The target is a response regulator from Halorubraceae, possibly a single domain of it: MRDQNESIKILHVDDEPGFADMAATFIEREDVRFNLKTVTSPDEGLQHIKTEPVDCIVSEHDMPEQTGIEFLESVRDEYTSLPFILYTGKGSETIAS

The starting binder is an antibody Fv with a heavy and a light variable domain: VH: QVQLVQSGAEVKKPGSSVKVSCKASGGTSRVDSISWVRQAPGQGLEWMGWIFRIFGLANYAQKFQGRVIITADESSNTAYMELNSLKSEDTAVYYCAKKRDNGNVLELGPGSFYFNIWGQGTMVTVSS VL: DIVLTQTPLSLPVSLGDQASISCRSSQSLLGSNGNTGLHWYLQKPGQSPKLLIYKASNRASGVPDRFSGSGSGTDFTLKISRVEAEDLGVYFCSQSLQLSSVTFGAGTKLELK

Predicted starting complex, target first:
């Protein structure tokens, strides 16, 4: 189980990864430690999960070849309880704003 | 079904602090957010802030910035709201609220903050 | 902050009446994800609020079909086709267009004449 001194390992999946909103939402919080890995497709995300520990997935929904919901379905085929956040609103999800 | 059970009523003096607990029971999701909403007697509802439990990340309504601290204890499935420097106008019922669990999946986006599960409320009375 | 204006503030009815409650937003509640961030709650005396309608028109689980929500942009309506005693209480609209700012209307009290 993770203690308070370990980083939270986040897999971020977004086909257009040059975005401040996700980083601002998670990285700028001084009281939480994150290890954020960004990939640009669901296929890369699935490969990453197989080789690296991941505590939570944060996925964009609007992706051209495979939506975030379709990605979730693929993840659930093998990772039935892995925490998954579906982000549906490009640029408007800045928590701090 | 998830239930939110809050700590009991409190009577406080001006200038003191109060810490209200909200325990989630019957739930299975590790991905959720807990919001705090208060209601002064005879008044409407006022959102105070929320916390992502898995991340321990809290966000506060601008009005309460600097006075409210929202925390969570993962081992006990309990969220806390602490309000400092109490005044008589802080007399209110304090609710915790969340969306129903959805298999360790949480949608974030415009329109995603609506609450189908509410705690029973905690009356906090501030009087000298 | 987005201001929600409810009308009327008090709505006297007889049981069996049709009731209609308005909520107007100071700005559009249409999100970039295509969702409308307007929700409706009922609070009965001495109880916690209960979600009725989410995202303008979706009925929450367990809510009778006599409740319906409609509207878009800035103007929204909650309708009760046939008021029952259990429907009496205060109705609040709420908006969650942004995660950092949730606001509520002042409430509409549905009460017997």

The site has two main parts. Heavy CDR-H3 lies along the target strand that runs from Phe84 to Thr88, pairing with it backbone to backbone. Heavy CDR-H2 covers a neighbouring hydrophobic patch that includes target Ile10, Phe26, Phe34 and Ile85. The light chain reaches the edge of the site, around target Thr88 to Glu93.

Binder residues are labelled heavy or light and numbered sequentially along each chain. All structures and outcomes here are computed, and none has been confirmed by experiment. The baseline is the best design so far, beginning with the starting Fv.

Trial 1 makes heavy Glu107Pro and Leu108Asn in CDR-H3. Heavy Glu107 hydrogen-bonds to and rests against target Thr88, while heavy Leu108 contacts target Ile85 and forms backbone hydrogen bonds with Leu86 and Thr88. The variant is predicted to bind far more weakly than the baseline and is dropped. It has no reliable pose. Proline may distort the paired strand, and asparagine may suit the nonpolar surface poorly, but the two effects cannot be separated.

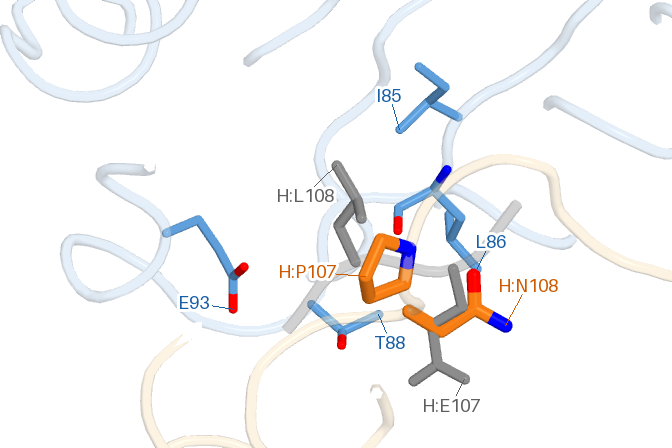
Heavy Glu107Pro and Leu108Asn are laid onto the baseline pose near target Ile85, Leu86 and Thr88, with old side chains gray, new ones orange and target residues blue. Here and below, any dashes link polar atoms that lie close in one sampled model; the description keeps to bonds found in a majority of the models.

Trial 2 makes heavy Ala58Pro in CDR-H2 and light Asn33Asp in CDR-L1. The alanine's backbone hydrogen-bonds to target Arg29, and the asparagine hydrogen-bonds to and lies against target Thr88. Together the edits seem not to matter for predicted binding, so the baseline stays. Proline keeps the bond to Arg29, while aspartate gives up Thr88 and sits against target Gly89. The asparagine's hydrogen bond appears dispensable.

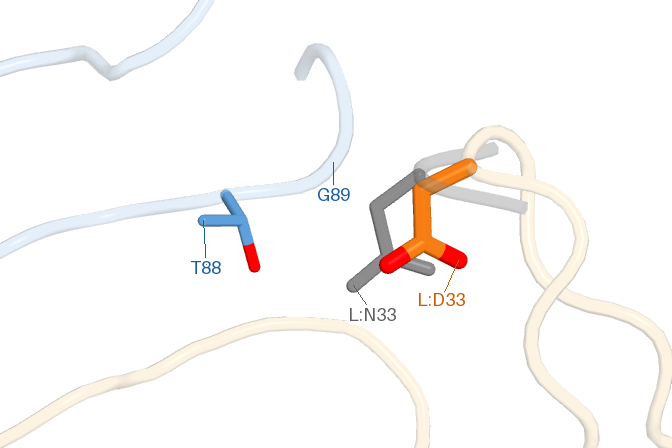
Light Asn33Asp is shown beside target Thr88 and Gly89.

Trial 3 makes heavy Gly109Asp, just past the paired stretch of CDR-H3, where glycine only grazes target Thr88. The predicted binding call is a large loss, and the edit is dropped. No dependable pose emerges. The loop may need glycine's flexibility here, or may lack room for a charged side chain.

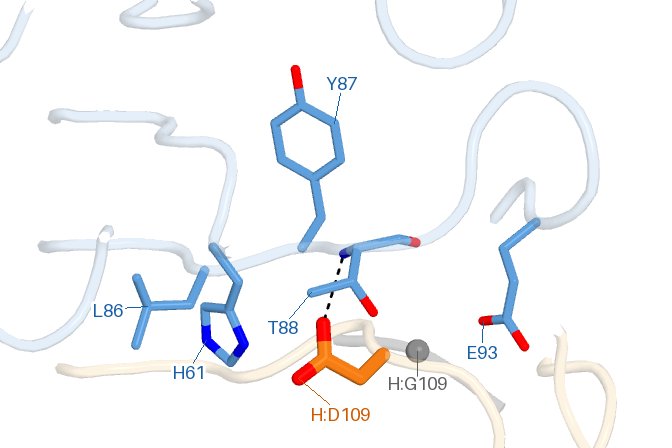
Heavy Gly109Asp is shown with target His61, Tyr87, Thr88 and Glu93.

Trial 4 makes heavy Leu57Lys in CDR-H2, where leucine rests on target Phe26, Arg29 and Phe34. The variant is predicted to be a stronger hit and becomes the baseline. Lysine stays on Phe26 and forms a salt bridge with target Glu28. The pose shifts, and heavy Leu108 now reaches Phe26 too. Lysine probably suits this border of the patch because its carbon chain can cover an aromatic ring while its charged tip meets an acid.

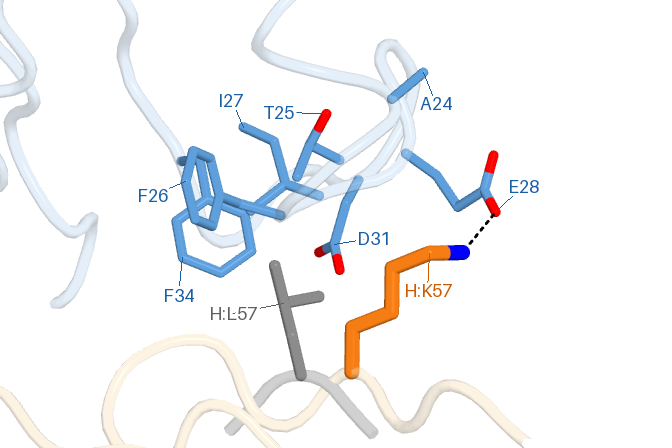
Heavy Leu57Lys is shown with target Phe26, Ile27, Glu28 and Phe34.

Trial 5 makes heavy Gly56Asp in CDR-H2 and Ser112Leu in CDR-H3. Neither old residue has a consistent contact with the target. The pair seems to help predicted binding, and both edits enter the baseline. Aspartate forms a salt bridge with target Arg33, and leucine just brushes target Thr88. The new charge pair is the more obvious explanation, but neither edit is tested alone.

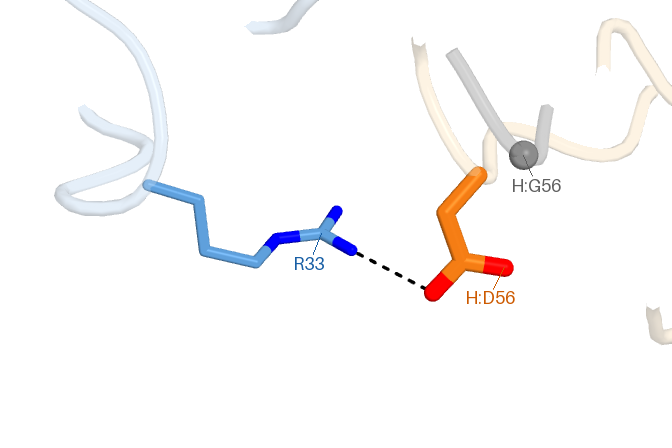
Heavy Gly56Asp is shown with target Arg33.

Trial 6 makes light Asn33Tyr. In this baseline, the asparagine lies against target Thr88 and hydrogen-bonds to its backbone. The predicted call is essentially no change, and asparagine stays. Tyrosine loses the hydrogen bond but leans on target Asp62 and Thr88. With aspartate also accepted earlier, this looks like a tolerant position at the rim.

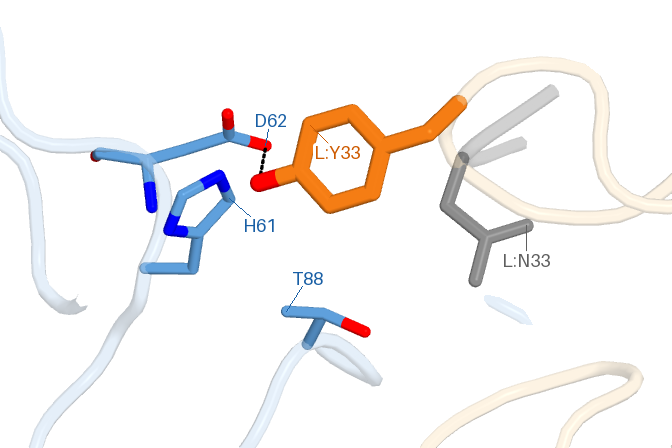
Light Asn33Tyr is shown near target His61, Asp62 and Thr88, with the old binder laid onto the new pose.

Trial 7 makes heavy Leu106Gly in CDR-H3, at a residue whose backbone pairs with target Phe84 and Leu86. The variant is predicted to be a weaker hit and is set aside. The backbone bonds survive, and contacts even appear elsewhere, including heavy Ile54 with target Pro83 and heavy Leu108 with target Met22. The contacts therefore do not explain the loss. One possibility is that glycine makes the strand too flexible to hold its shape well.

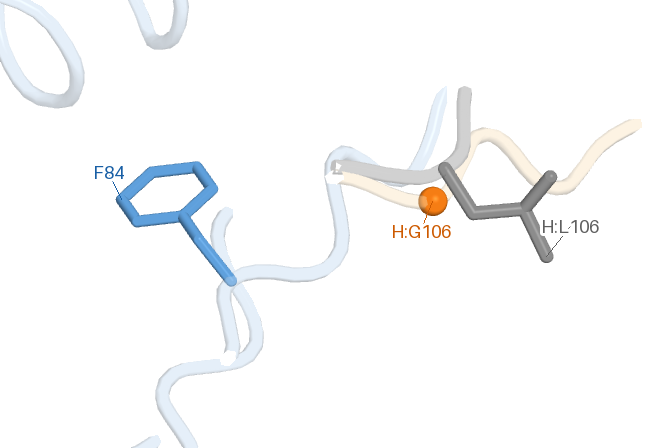
Heavy Leu106Gly is shown beside target Phe84.

Trial 8 makes heavy Leu108Ile. The leucine now sits against target Phe26 and Tyr87, with its backbone bonded to Leu86 and Thr88. The edit seems to help predicted binding and is carried forward. Isoleucine keeps all these contacts. Elsewhere, light Ser100 gains contact with target Ile95, and light Asn33 loses its bond to the Thr88 backbone. Isoleucine branches close to the backbone and favors an extended strand, so it may steady the pairing while offering similar nonpolar bulk.

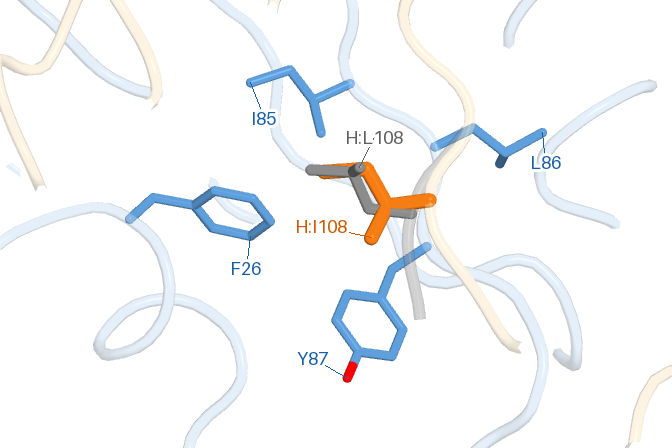
Heavy Leu108Ile is shown among target Phe26, Ile85, Leu86 and Tyr87.

Trial 9 makes heavy Glu107Ile and light Gln98Glu, the latter in CDR-L3. Heavy Glu107 lies against target Leu86 and Thr88, and light Gln98 skims target Glu93. The predicted call is little or no change, so neither edit is kept. Isoleucine contacts target Leu86 and Ile95, and the new glutamate finds no lasting partner. Light Asn33 regains its bond to the Thr88 backbone, while light Ser100 loses Ile95. These exchanges may roughly cancel.

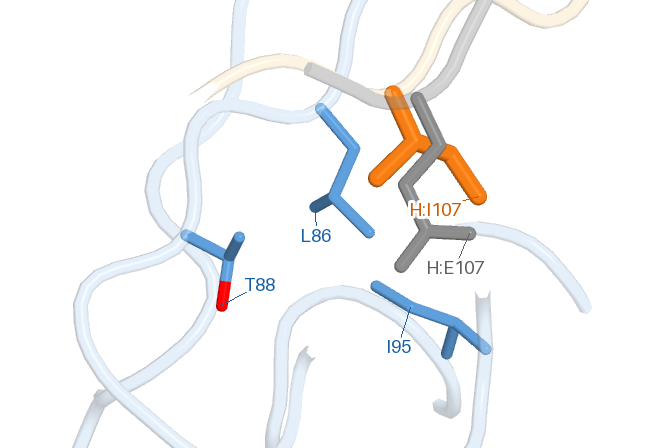
Heavy Glu107Ile is shown with target Leu86, Thr88 and Ile95.

Trial 10 makes heavy Ile108Tyr, replacing the side chain that meets target Phe26 and Tyr87 from within the paired strand. The variant is predicted to be a far weaker hit, and isoleucine stays. The complex no longer settles into a trustworthy pose. A space that accepts leucine and isoleucine is probably too tight for a long aromatic side chain with a polar tip.

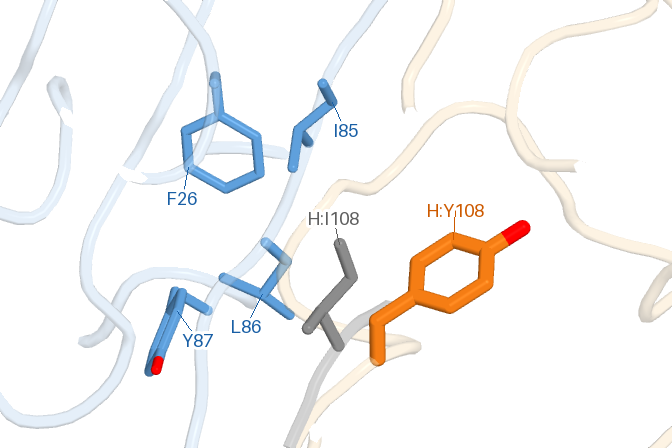
Heavy Ile108Tyr is laid onto the baseline pose near target Phe26, Ile85 and Tyr87.

Trial 11 makes heavy Leu106Lys and light Leu99Ile. The heavy leucine pairs through its backbone with target Phe84 and Leu86, and the light one, in CDR-L3, grazes target Thr25 and Glu93. The pair seems to hurt predicted binding badly and is dropped. There is no reliable pose to inspect. A charge beside the hydrophobic strand is a plausible cause, though the light edit cannot be excluded.

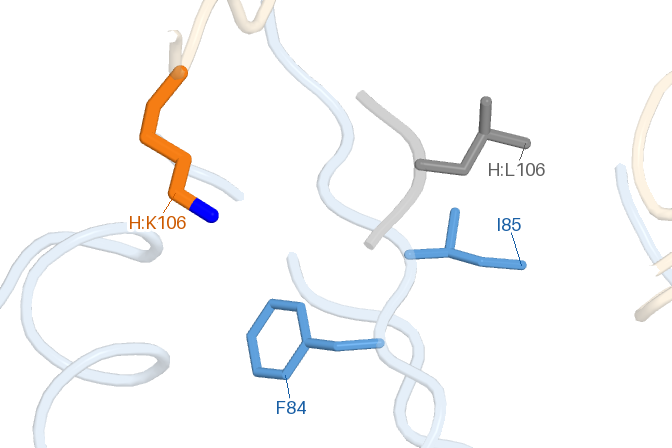
Heavy Leu106Lys is laid onto the baseline pose beside target Phe84 and Ile85.

Trial 12 makes heavy Phe55Leu in CDR-H2. The ring nestles among target Ile10, Phe26, Ile27, Phe34 and Ile85. The predicted call is a loss, and phenylalanine stays. Leucine holds on to only Ile10 and Ile85. It is still hydrophobic, but seems too small to span the patch.

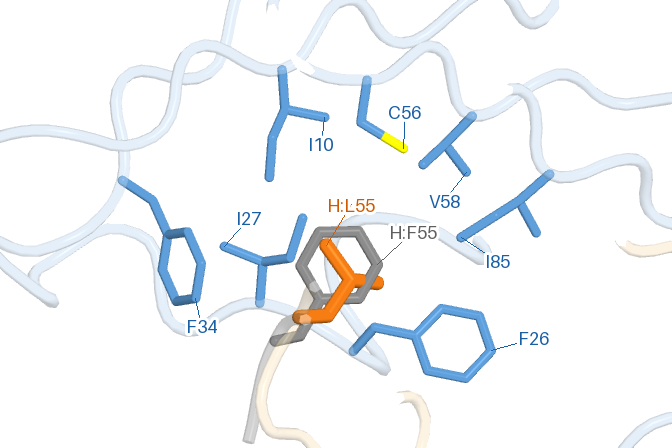
Heavy Phe55Leu is shown among target Ile10, Phe26, Ile27, Phe34 and Ile85.

Trial 13 makes heavy Lys57His and light Leu99Arg. The lysine covers target Phe26 and pairs with Glu28, while the leucine lightly touches target Thr25 and Glu93. The variant is predicted to bind far more weakly and is discarded. Its pose is uncertain. Histidine, shorter and mostly neutral, would probably forfeit the salt bridge. However, both variants that alter light Leu99 fare very poorly, so that position may matter more than its faint contacts suggest.

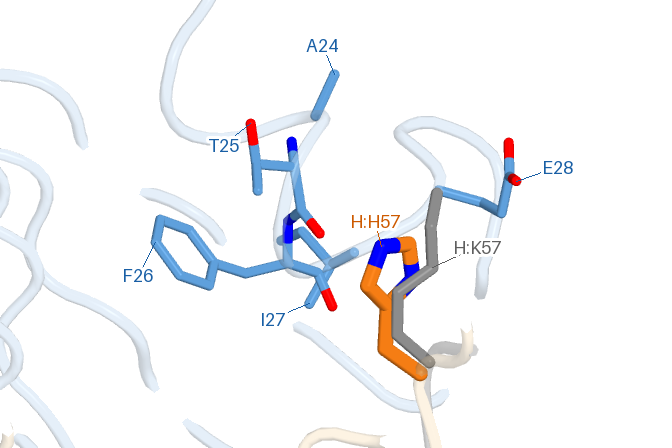
Heavy Lys57His is laid onto the baseline pose near target Phe26, Ile27 and Glu28.

Trial 14 combines heavy Phe55Leu with heavy Glu107Ile. The phenylalanine fills the hydrophobic patch, and the glutamate rests on target Leu86 and Thr88. The combination seems not to matter for predicted binding, and the baseline stands. The pose shifts, with leucine on target Ile10 and Phe34 and isoleucine on target Leu86 and Ile95. The backbone of heavy Asp56 bonds to target Arg33, light Asn33 bonds to the Thr88 backbone, and light Leu99 meets target Thr25, while light Ser100 loses Ile95. Since Phe55Leu alone is a predicted loss, Glu107Ile appears to compensate here, although it brought no gain alongside light Gln98Glu.

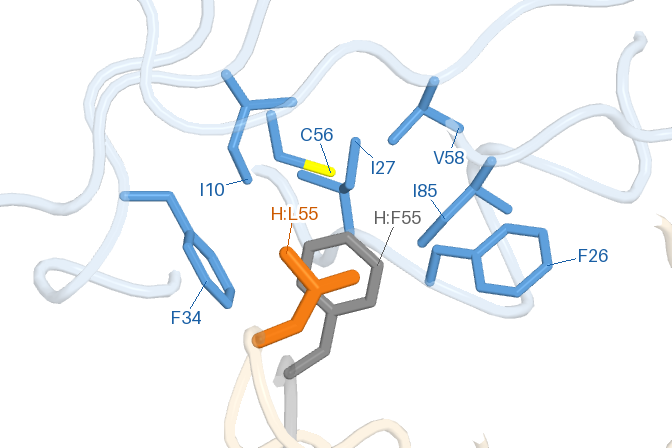
Heavy Phe55Leu is shown with target Ile10, Phe26, Phe34 and Ile85.

Trial 15 makes heavy Ile54Leu and Phe55Gly in CDR-H2. The isoleucine only brushes target Phe34 and Cys56, whereas the phenylalanine reaches across the hydrophobic patch. The predicted call is a large loss, and both edits are dropped. No convincing pose is found. Removing the ring would leave the patch unfilled, which fits the milder loss with leucine, but Ile54Leu may contribute as well.

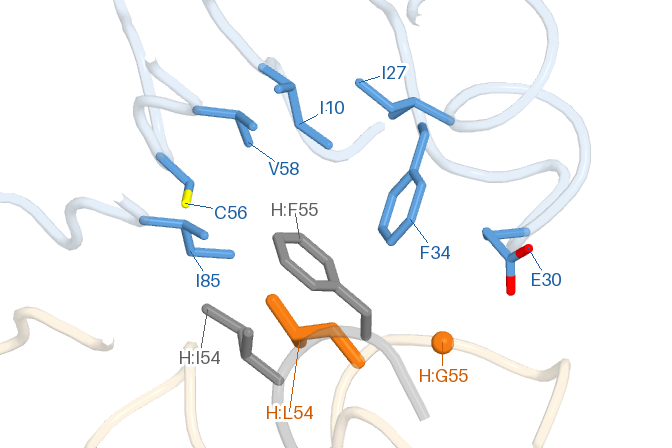
Heavy Ile54Leu and Phe55Gly are shown near target Ile10, Ile27, Phe34, Cys56 and Ile85.

Trial 16 makes heavy Phe55Thr, again replacing the ring that sits among target Ile10, Phe26, Ile27, Phe34 and Ile85. The variant is predicted to be a weaker hit and is not kept. Threonine hydrogen-bonds to the Phe26 backbone and touches Phe26, Ile27 and Phe34, but misses Ile10 and Ile85. Heavy Lys57 gains contact with target Ile27, and light Ser100 loses Ile95. The new hydrogen bond apparently cannot make up for the missing hydrophobic bulk.

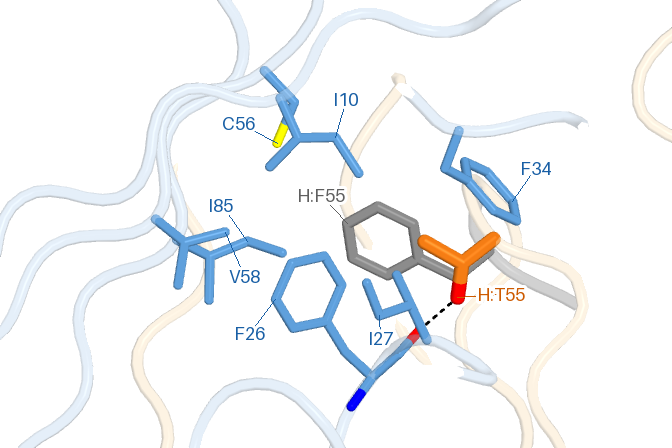
Heavy Phe55Thr is shown among target Ile10, Phe26, Ile27, Phe34 and Ile85.

The best design overall is the baseline from trial 8, carrying heavy Gly56Asp, Leu57Lys, Leu108Ile and Ser112Leu with an unchanged light chain. It is predicted to bind far better than the starting Fv, and its interface is modelled with confidence.

Its sequence is: VH: QVQLVQSGAEVKKPGSSVKVSCKASGGTSRVDSISWVRQAPGQGLEWMGWIFRIFDKANYAQKFQGRVIITADESSNTAYMELNSLKSEDTAVYYCAKKRDNGNVLEIGPGLFYFNIWGQGTMVTVSS VL: DIVLTQTPLSLPVSLGDQASISCRSSQSLLGSNGNTGLHWYLQKPGQSPKLLIYKASNRASGVPDRFSGSGSGTDFTLKISRVEAEDLGVYFCSQSLQLSSVTFGAGTKLELK

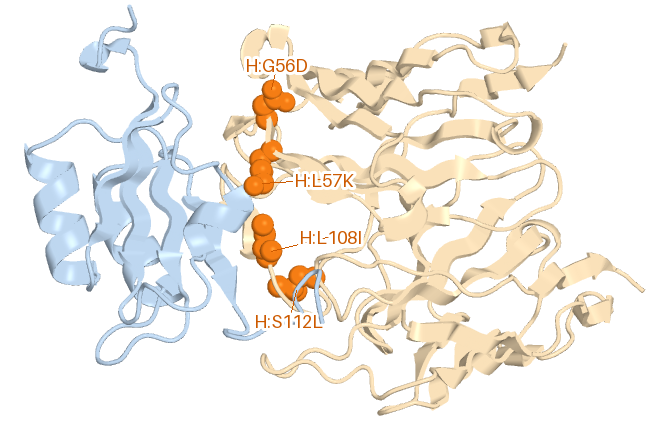
The whole final complex is shown with the target pale blue, the binder pale orange and the side chains that differ from the start as orange spheres.

Against this target, the predictions favor a CDR-H3 that extends the target's sheet, with the backbones of heavy Asn104, Leu106 and Ile108 bonded along target Phe84, Leu86 and Thr88. Heavy 108 prefers a medium aliphatic side chain against target Phe26 and Tyr87, with isoleucine ahead of leucine. Heavy 106 is best left as leucine and heavy 109 as glycine. In CDR-H2, the predictions favor a large hydrophobic ring at heavy 55 to fill the patch, and lysine at heavy 57 to cover target Phe26 and reach Glu28. Aspartate at heavy 56 complements target Arg33, though its benefit is seen only together with heavy Leu112. Light 33 tolerates varied side chains, and heavy 107 accepts glutamate or isoleucine.

The predictions argue against shrinking heavy 55, or placing glycine at heavy 106, tyrosine at heavy 108 or aspartate at heavy 109. On the weaker evidence of paired edits, they also discourage lysine at heavy 106, proline at heavy 107, asparagine at heavy 108, histidine at heavy 57 and changes to light Leu99. Overall, they favor an undisturbed strand pairing and a well-filled hydrophobic patch, with complementary charges at its border.